# Substitutions in an antibody Fv against nucleoside 2-deoxyribosyltransferase

The target is nucleoside 2-deoxyribosyltransferase from Candidatus Dojkabacteria: MKIYFAHSTAFDYQEEYYNPIHSASWSKDFELVFPHEHNAGLYDSQGEMRSFDLVVAEVSYPSTGLGIELGWANSIGIPILCIYKKRH

The starting Fv, with heavy (HC) and light (LC) chains each numbered sequentially: VH: QVQLQQSGAELVKPGASVKLSCKASGYIFTDFLMYWVKQRPGQGLEWIGEIRPDDGKTNFNEKFKSKATLTVDKSSSTAYMQLSSLTSEDSAVYYCTRTDDKDYWGQGTLVTVSA VL: DIQMTQSPASLSVSVGETVTITCRASENIIKSLAWYQQKQGKSPQLLVYAASNLADGVPSRFSGSGSGTQYSLKINSLQSEDFGSYYCQHYYRKPKTFGGGTKLEIK

Computed backbone of the complex, before any changes:
């Protein structure tokens, strides 16, 4: 199972998003794709979208780029799981 | 095309405050964190803290929490750092930098604290 | 806070030599490590991110490696434009501390 972790760049996604996922015991059971860990420059998520089984999206910090990626995933029929930070 | 243009050199007296600016252009200012770095002459780099331009939330290295104040003006795409209660230990070059796939650095602002 | 121990502090070498600079983190930083080059009077410039990925425009004679707590920057066939200072930085969590730096000087 190949999972793409979508997010904006408007927050510390390394500490707040990537690190907790890498530390989770369940993460070892899946192929994880983090767009900003293994790519120089822009990750080609449009070209690779069909290869993912699930998109997990951190939606607390909206951006145009995140919205476009979720639009691509939806149009292809890839399941999208949105996660967000609760407010007080 | 991304540019971070910092304010000019400052010569200030001990005990005063100074406010440094960092004007961003060539990208969407609220899409990235901005952080500040200190470099004393002939010494290494120190991470001061960061600010999220969208809502002004800050995080600091504890060493600088009482020394530095970070703010932004979204309408001018400008980040600010105020340094208070200046001592000779605050004499340094201060950089603003945007992080992500490509790091962009301002040219640095020299602050000299002299009696 | 995560401490970054960088070595050596300085190095005097000739053009054409191969150089290795090391950084040790006080805890596992899971490859959340960058290398910067700083030439005299200039801002730092990113060389490597995520321990091993070269930034755009960086010559292939630079390479980064490592995992866990041990990381290295290697410069093969050193060129005259490579002299200056080098810094590692982790970005695993705040504060995002730098190594003490390595000054690379011409012999």
């Amino acid at each position: 199972m190949k999972i793409y972790f979508a997010h904006s760049t408007a927050f510390d996604y390394q500490e707040e998003y990537y690190n907790p996922i890498h530390s989770a015991s369940w993460s070892k059971d899946f192929e994880l794709v983090f767009p900003h860990e293994h790519n120089a420059g822009l990750y080609d998520s449009q070209g690779e979208m069909r290869s993912f089984d699930l998109v997990v999206a951190e939606v607390s910090y909206p951006s145009t780029g995140l919205g476009i990626e979720l639009g691509w995933a939806n149009s292809i029929g890839i399941p999208i799981l949105c996660i967000y930070k609760k407010r007080h | 095309q991304v540019q971070l243009q910092q304010s000019g050199a400052e010569l200030v007296k001990p005990g005063a405050s100074v406010k440094l600016s960092c004007k961003a252009s060539g990208y969407i200012f609220t899409d990235f964190l901005m952080y500040w770095v200190k470099q004393r002459p002939g010494q290494g780099l120190e991470w001061i803290g960061e600010i999220r331009p969208d809502d002004g939330k800050t995080n600091f290295n504890e060493k600088f929490k009482s020394k530095a104040t970070l703010t932004v003006d979204k309408s001018s795409s400008t980040a600010y750092m105020q340094l208070s209660s200046l001592t000779s230990e605050d004499s340094a070059v201060y950089y603003c930098t945007r992080t992500d796939d490509k790091d962009y650095w301002g040219q640095g602002t020299l602050v000299t604290v002299s009696a | 806070d995560i401490q970054m121990t960088q070595s050596p502090a300085s190095l005097s070498v000739s053009v054409g030599e191969t150089v290795t600079i090391t950084c040790r983190a006080s805890e596992n930083i899971i490859k959340s490590l960058a290398w910067y080059q700083q030439k005299q009077g200039k801002s730092p410039q990113l060389l490597v991110y995520a321990a091993s990925n070269l930034a755009d425009g960086v010559p292939s004679r630079f390479s980064g490696s490592g995992s866990g707590t041990q990381y290295s920057l290697k410069i093969n066939s050193l060129q005259s434009e490579d002299f200056g200072s080098y810094y590692c930085q982790h970005y695993y969590r705040k504060p995002k501390t730098f190594g003490g730096g390595t000054k690379l000087e011409i012999k």

All structures and outcomes below are computed predictions, plausible but untested by experiment.

## HC F32S and LC Y92L

In the starting design, which is the first reference, HC F32 rests against target T9, while LC Y92 lies against target N19 and hydrogen-bonds to it through its own backbone. With both replaced, predicted affinity falls sharply, and the mutant is discarded. The model cannot place it reliably on the target. Lost aromatic packing is a plausible cause, though either substitution could be responsible.

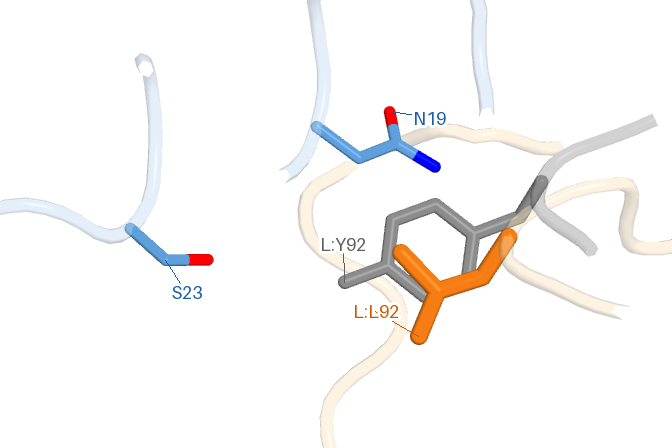
LC Y92L near target N19 and S23, with the old side chain gray, the new one orange and target residues blue. Here and below, any dashes link polar atoms that lie close in one sampled model; the text follows the consensus of the predictions, so the two can differ.

## HC D101E and LC S32T

HC D101 hydrogen-bonds to target H36, and LC S32 both touches and hydrogen-bonds to target Q14. The modelled interaction gets stronger, and this mutant becomes the reference. Both new residues pack against the same partners without hydrogen bonds. LC N53 engages target N39 and A40, while HC D100 releases target H36 and LC Y91 leaves target Q14. Better fit may outweigh the lost bonds, but neither substitution can be credited alone.

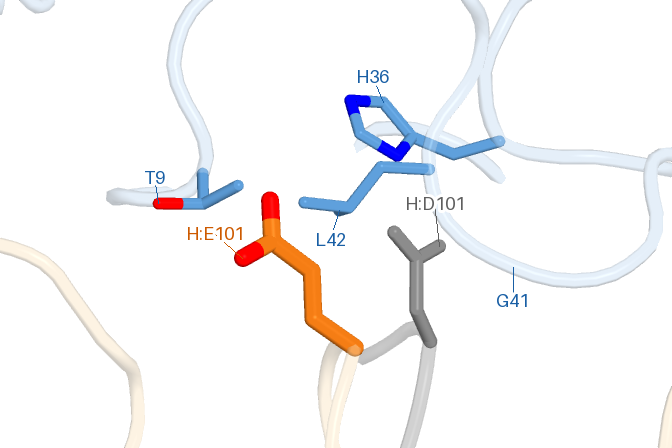
HC D101E with target T9, H36, G41 and L42.

## LC Y92W

Tryptophan replaces the tyrosine lying against target N19. Predicted affinity falls, so tyrosine stays. The contacts with N19 survive, but LC I30 parts from target H22 and LC N53 from target A40. The larger ring may shift the light chain enough to loosen these contacts.

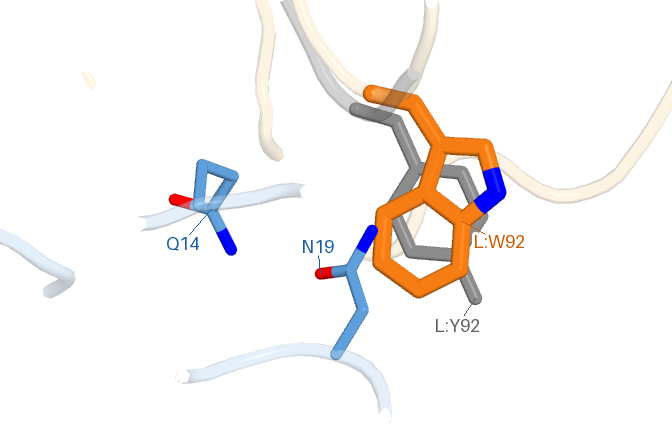
LC Y92W with target Q14 and N19.

## HC D31E

HC D31 uses its backbone to hydrogen-bond with target T9 and A10. Lengthening its side chain leaves predicted affinity essentially unchanged, and the reference stands. Glutamate keeps those bonds, touches target S63 and hydrogen-bonds to target T64, while LC I30 loses target H22. The new contacts may merely offset that loss or the cost of ordering a flexible side chain.

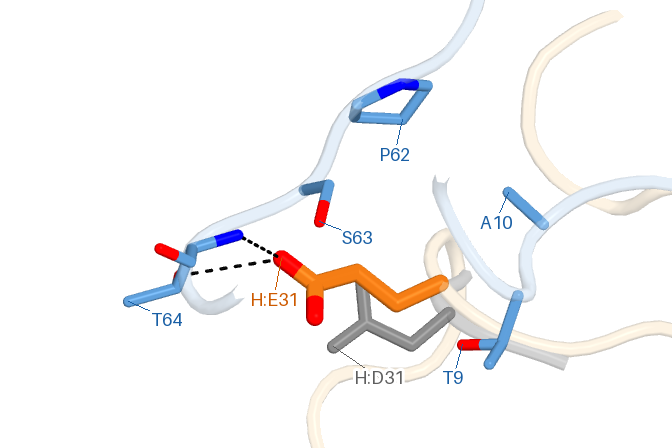
HC D31E with target T9, A10, S63 and T64.

## LC Y49S

The framework residue LC Y49 hydrogen-bonds to the backbone of target N39 and G41. With serine, the modelled interaction is about as strong as before, and the substitution is not kept. Serine makes no lasting contact and LC N53 disengages, although LC Y91 regains target Q14. The tyrosine's bonds therefore seem dispensable.

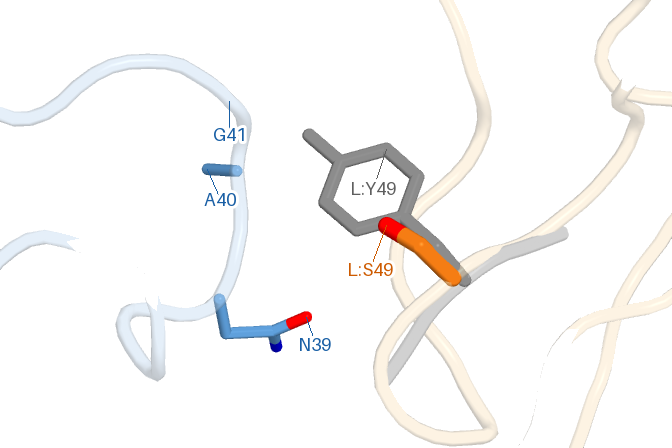
LC Y49S with target N39, A40 and G41.

## HC D31L and LC R93H

HC D31 holds target T9 and A10 through its backbone, and LC R93 lies against target E15. This mutant weakens the modelled interaction and is set aside. Leucine preserves the backbone bonds, and histidine adds a hydrogen bond to E15. LC N53 again disengages as LC Y91 returns to target Q14. Removing a positive charge beside an acidic patch may be costly, but the leucine could also contribute.

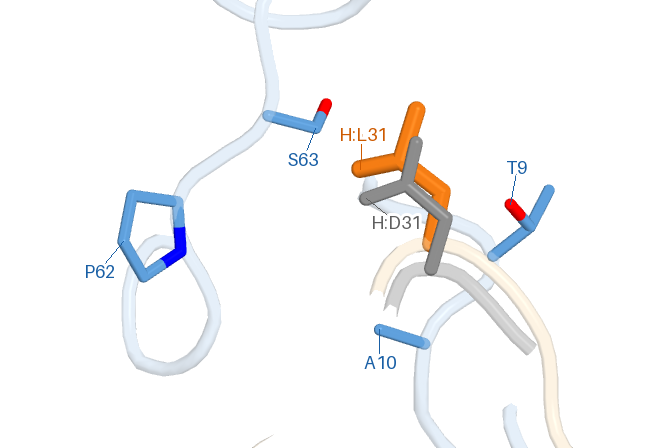
HC D31L with target T9, A10, P62 and S63.

## HC L33E

HC L33 nestles against target F11 and D12. Glutamate here brings a steep fall in predicted affinity, and leucine is retained. No dependable bound arrangement emerges. The substitution probably removes nonpolar packing against F11 while placing a negative charge beside the acidic D12.

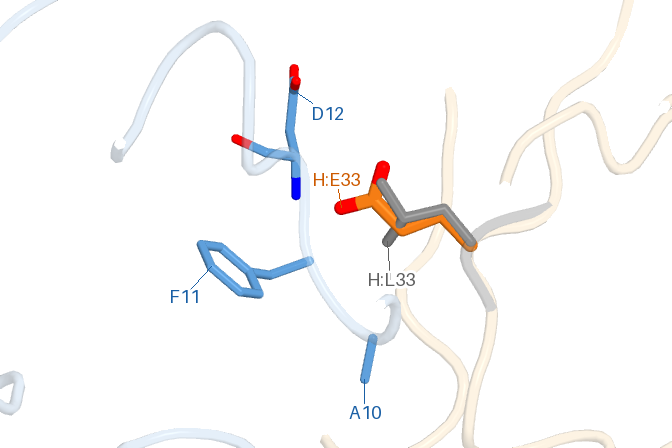
HC L33E, superimposed on the reference pose, with target A10, F11 and D12.

## HC D54Q

HC D54 has no persistent contact with the target. Predicted affinity rises with glutamine, making this mutant the new reference. HC Q54 packs against target A10 and Y61 and hydrogen-bonds to the backbone of target P62. HC R52 also gains contact with target F11, though LC I30 loses target H22. The longer, neutral side chain apparently reaches a surface that aspartate leaves unused.

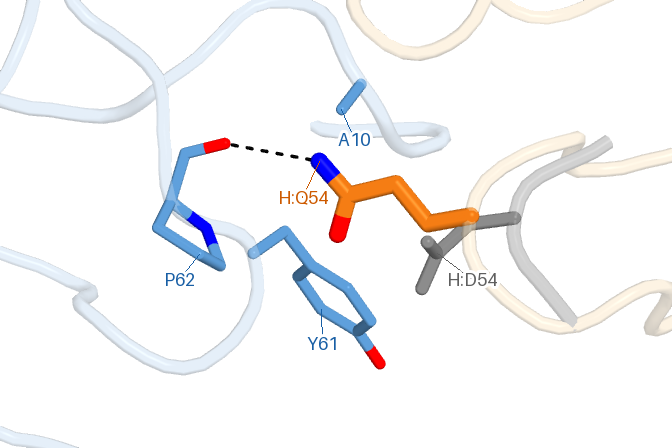
HC D54Q with target A10, Y61 and P62.

## HC D31E and LC Y49Q

HC D31 still bonds to target T9 and A10, and LC Y49 to the backbone of target G41. Predicted affinity holds roughly level, so the reference is unchanged. Glutamate again reaches target S63 and T64, whereas glutamine finds no stable partner. HC D100 settles against target T9 and Y13, and LC N53 against target N39. As with the earlier single substitutions, both positions appear tolerant.

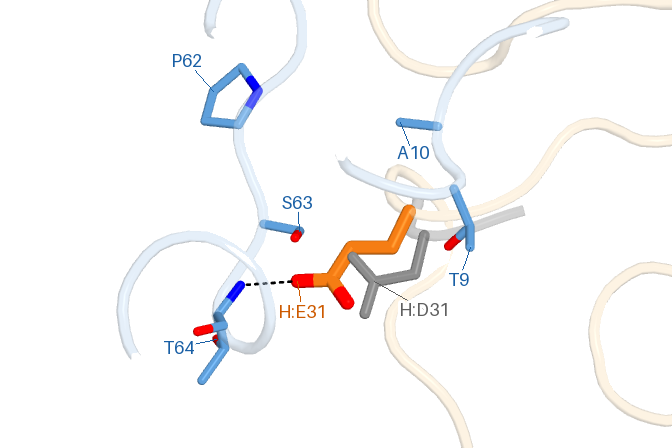
HC D31E beside target T9, A10, S63 and T64.

## HC L33I and LC Y92T

HC L33 contacts target F11 and D12, and LC Y92 contacts target N19. The modelled interaction gets weaker, and neither substitution is adopted. Isoleucine keeps leucine's partners, while threonine retains the backbone bond to N19 but loses the packing. A salt bridge between LC K94 and target E16 also disappears. The missing ring is a likely cause, although isoleucine's different branching may matter too.

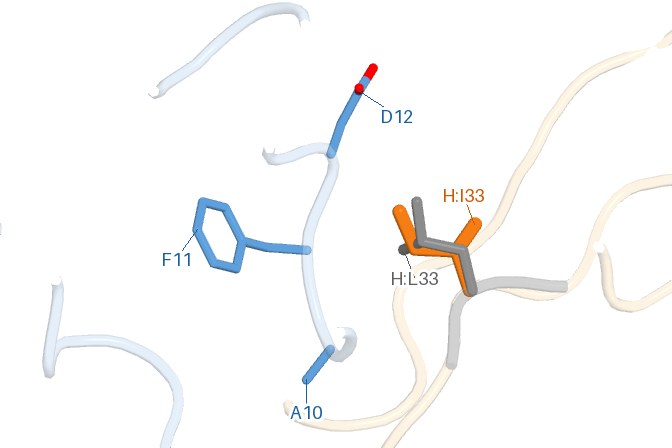
HC L33I with target A10, F11 and D12.

## HC T58A and LC Y49Q

HC T58 makes no sustained target contact, while LC Y49 bonds to the backbone of target G41. Together the substitutions raise predicted affinity, and the mutant takes over as the reference. Neither new residue holds on to the target, but HC D100 packs against target T9 and Y13, and HC E101 against target L42. The effect may be indirect. The same HC D100 packing appeared earlier without benefit, so the contacts do not clearly explain the gain.

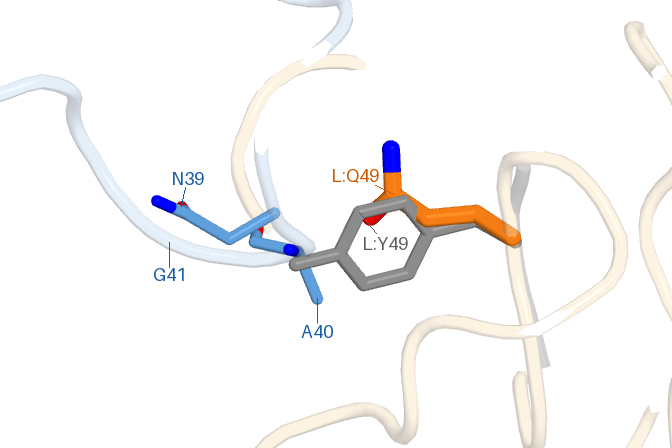
LC Y49Q with target N39, A40 and G41.

## HC L33T

Threonine replaces the leucine that sits against target F11 and D12. The modelled interaction becomes much weaker, and the reference stands. Threonine only grazes the target loop from T9 to D12, suggesting that it is too short and polar to fill leucine's place.

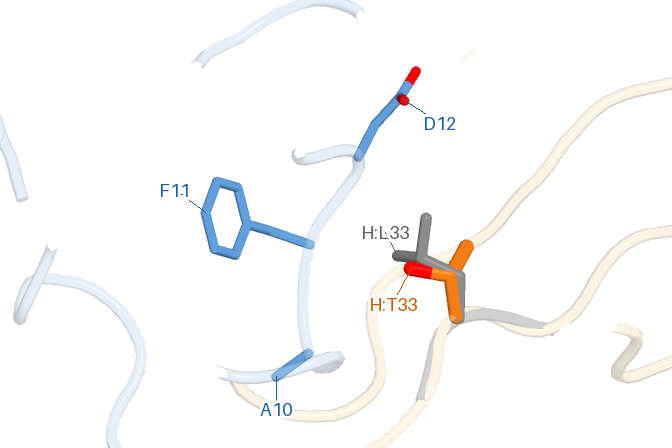
HC L33T with target A10, F11 and D12.

## HC E101A and LC K94R

HC E101 touches target H36 and L42. LC K94 forms salt bridges with target D12 and E15, and its backbone bonds to E15. Predicted affinity scarcely moves, and the pair is not carried forward. Alanine gives up the glutamate's contacts, whereas arginine keeps the lysine's, packs against D12 and adds a salt bridge to target E16. A loss and a gain may cancel, or both may be minor.

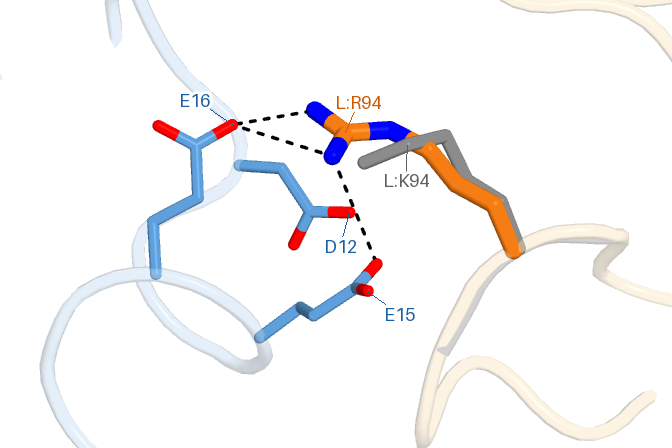
LC K94R with target D12, E15 and E16.

## HC L33T and HC D100G

HC L33 lies against target F11 and D12, while HC D100 touches target T9 and Y13 and hydrogen-bonds to the latter. Predicted affinity falls far below that of the reference, which is kept. Threonine again makes only glancing contact, glycine makes none that lasts, and HC E101 loses target H36. Since HC L33T alone causes a large predicted loss, the cost of the glycine is unknown.

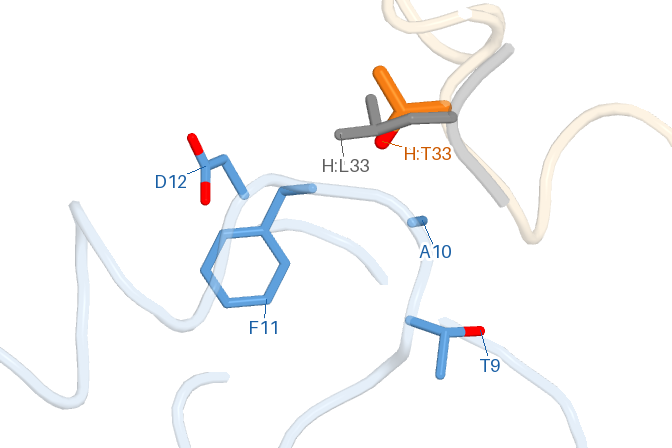
HC L33T with target T9, A10, F11 and D12.

## HC L33N and LC K94Y

These substitutions replace the leucine against target F11 and D12 and the lysine bridging target D12 and E15. The modelled interaction weakens greatly, and both are rejected. The mutant has no well-defined position on the target. A polar residue at HC 33 probably disrupts packing again, and tyrosine cannot form salt bridges, but the two effects are not separated.

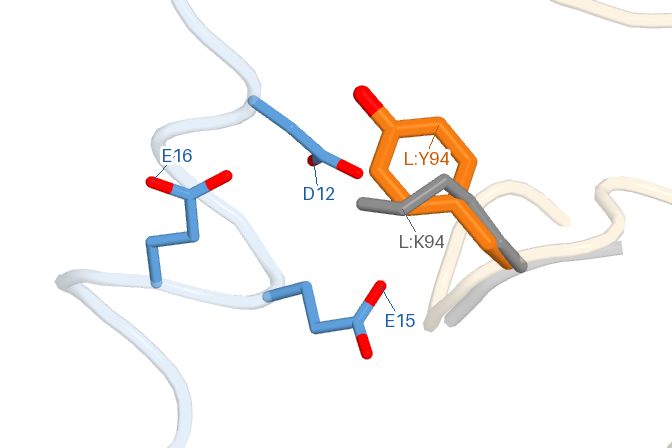
LC K94Y, superimposed on the reference pose, with target D12, E15 and E16.

## HC D54Q, T58A and D101E with LC S32T and Y49Q

The best design combines these substitutions, and its predicted affinity is far above that of the starting Fv, with a confidently modelled interface.

Its sequence is: VH: QVQLQQSGAELVKPGASVKLSCKASGYIFTDFLMYWVKQRPGQGLEWIGEIRPQDGKANFNEKFKSKATLTVDKSSSTAYMQLSSLTSEDSAVYYCTRTDEKDYWGQGTLVTVSA VL: DIQMTQSPASLSVSVGETVTITCRASENIIKTLAWYQQKQGKSPQLLVQAASNLADGVPSRFSGSGSGTQYSLKINSLQSEDFGSYYCQHYYRKPKTFGGGTKLEIK

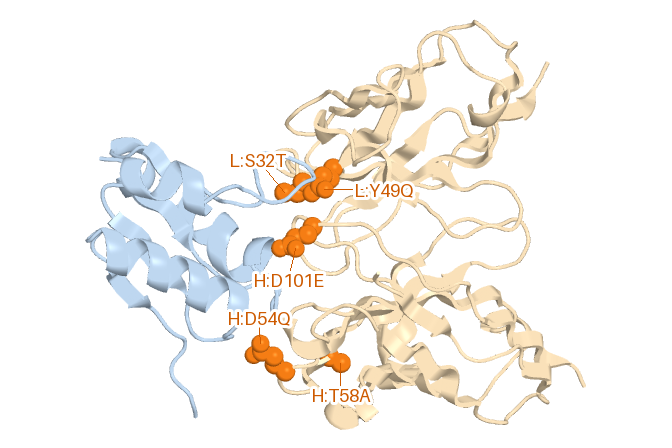
The whole final complex, with the target pale blue, the Fv pale orange and side chains that differ from the start as orange spheres.

Against this target, the predictions favor nonpolar packing on target F11 and D12, best supplied by leucine at HC 33, and a neutral glutamine at HC 54 reaching target A10, Y61 and P62. They prefer tyrosine to tryptophan at LC 92, against target N19. HC E101 with LC T32, and HC A58 with LC Q49, are supported only as pairs.

The favored design also meets the acidic target residues D12 and E15 with positive side chains at LC 93, 94 and 96, and covers target T9 and Y13 with HC F32 and D100, although none of these is tested alone. HC 31 contributes through its backbone and accepts either acidic residue, while LC 49 tolerates smaller polar ones. The predictions argue most clearly against polar or acidic residues at HC 33, and more tentatively against removing the rings at HC 32 and LC 92 or the positive charges facing the acidic patch.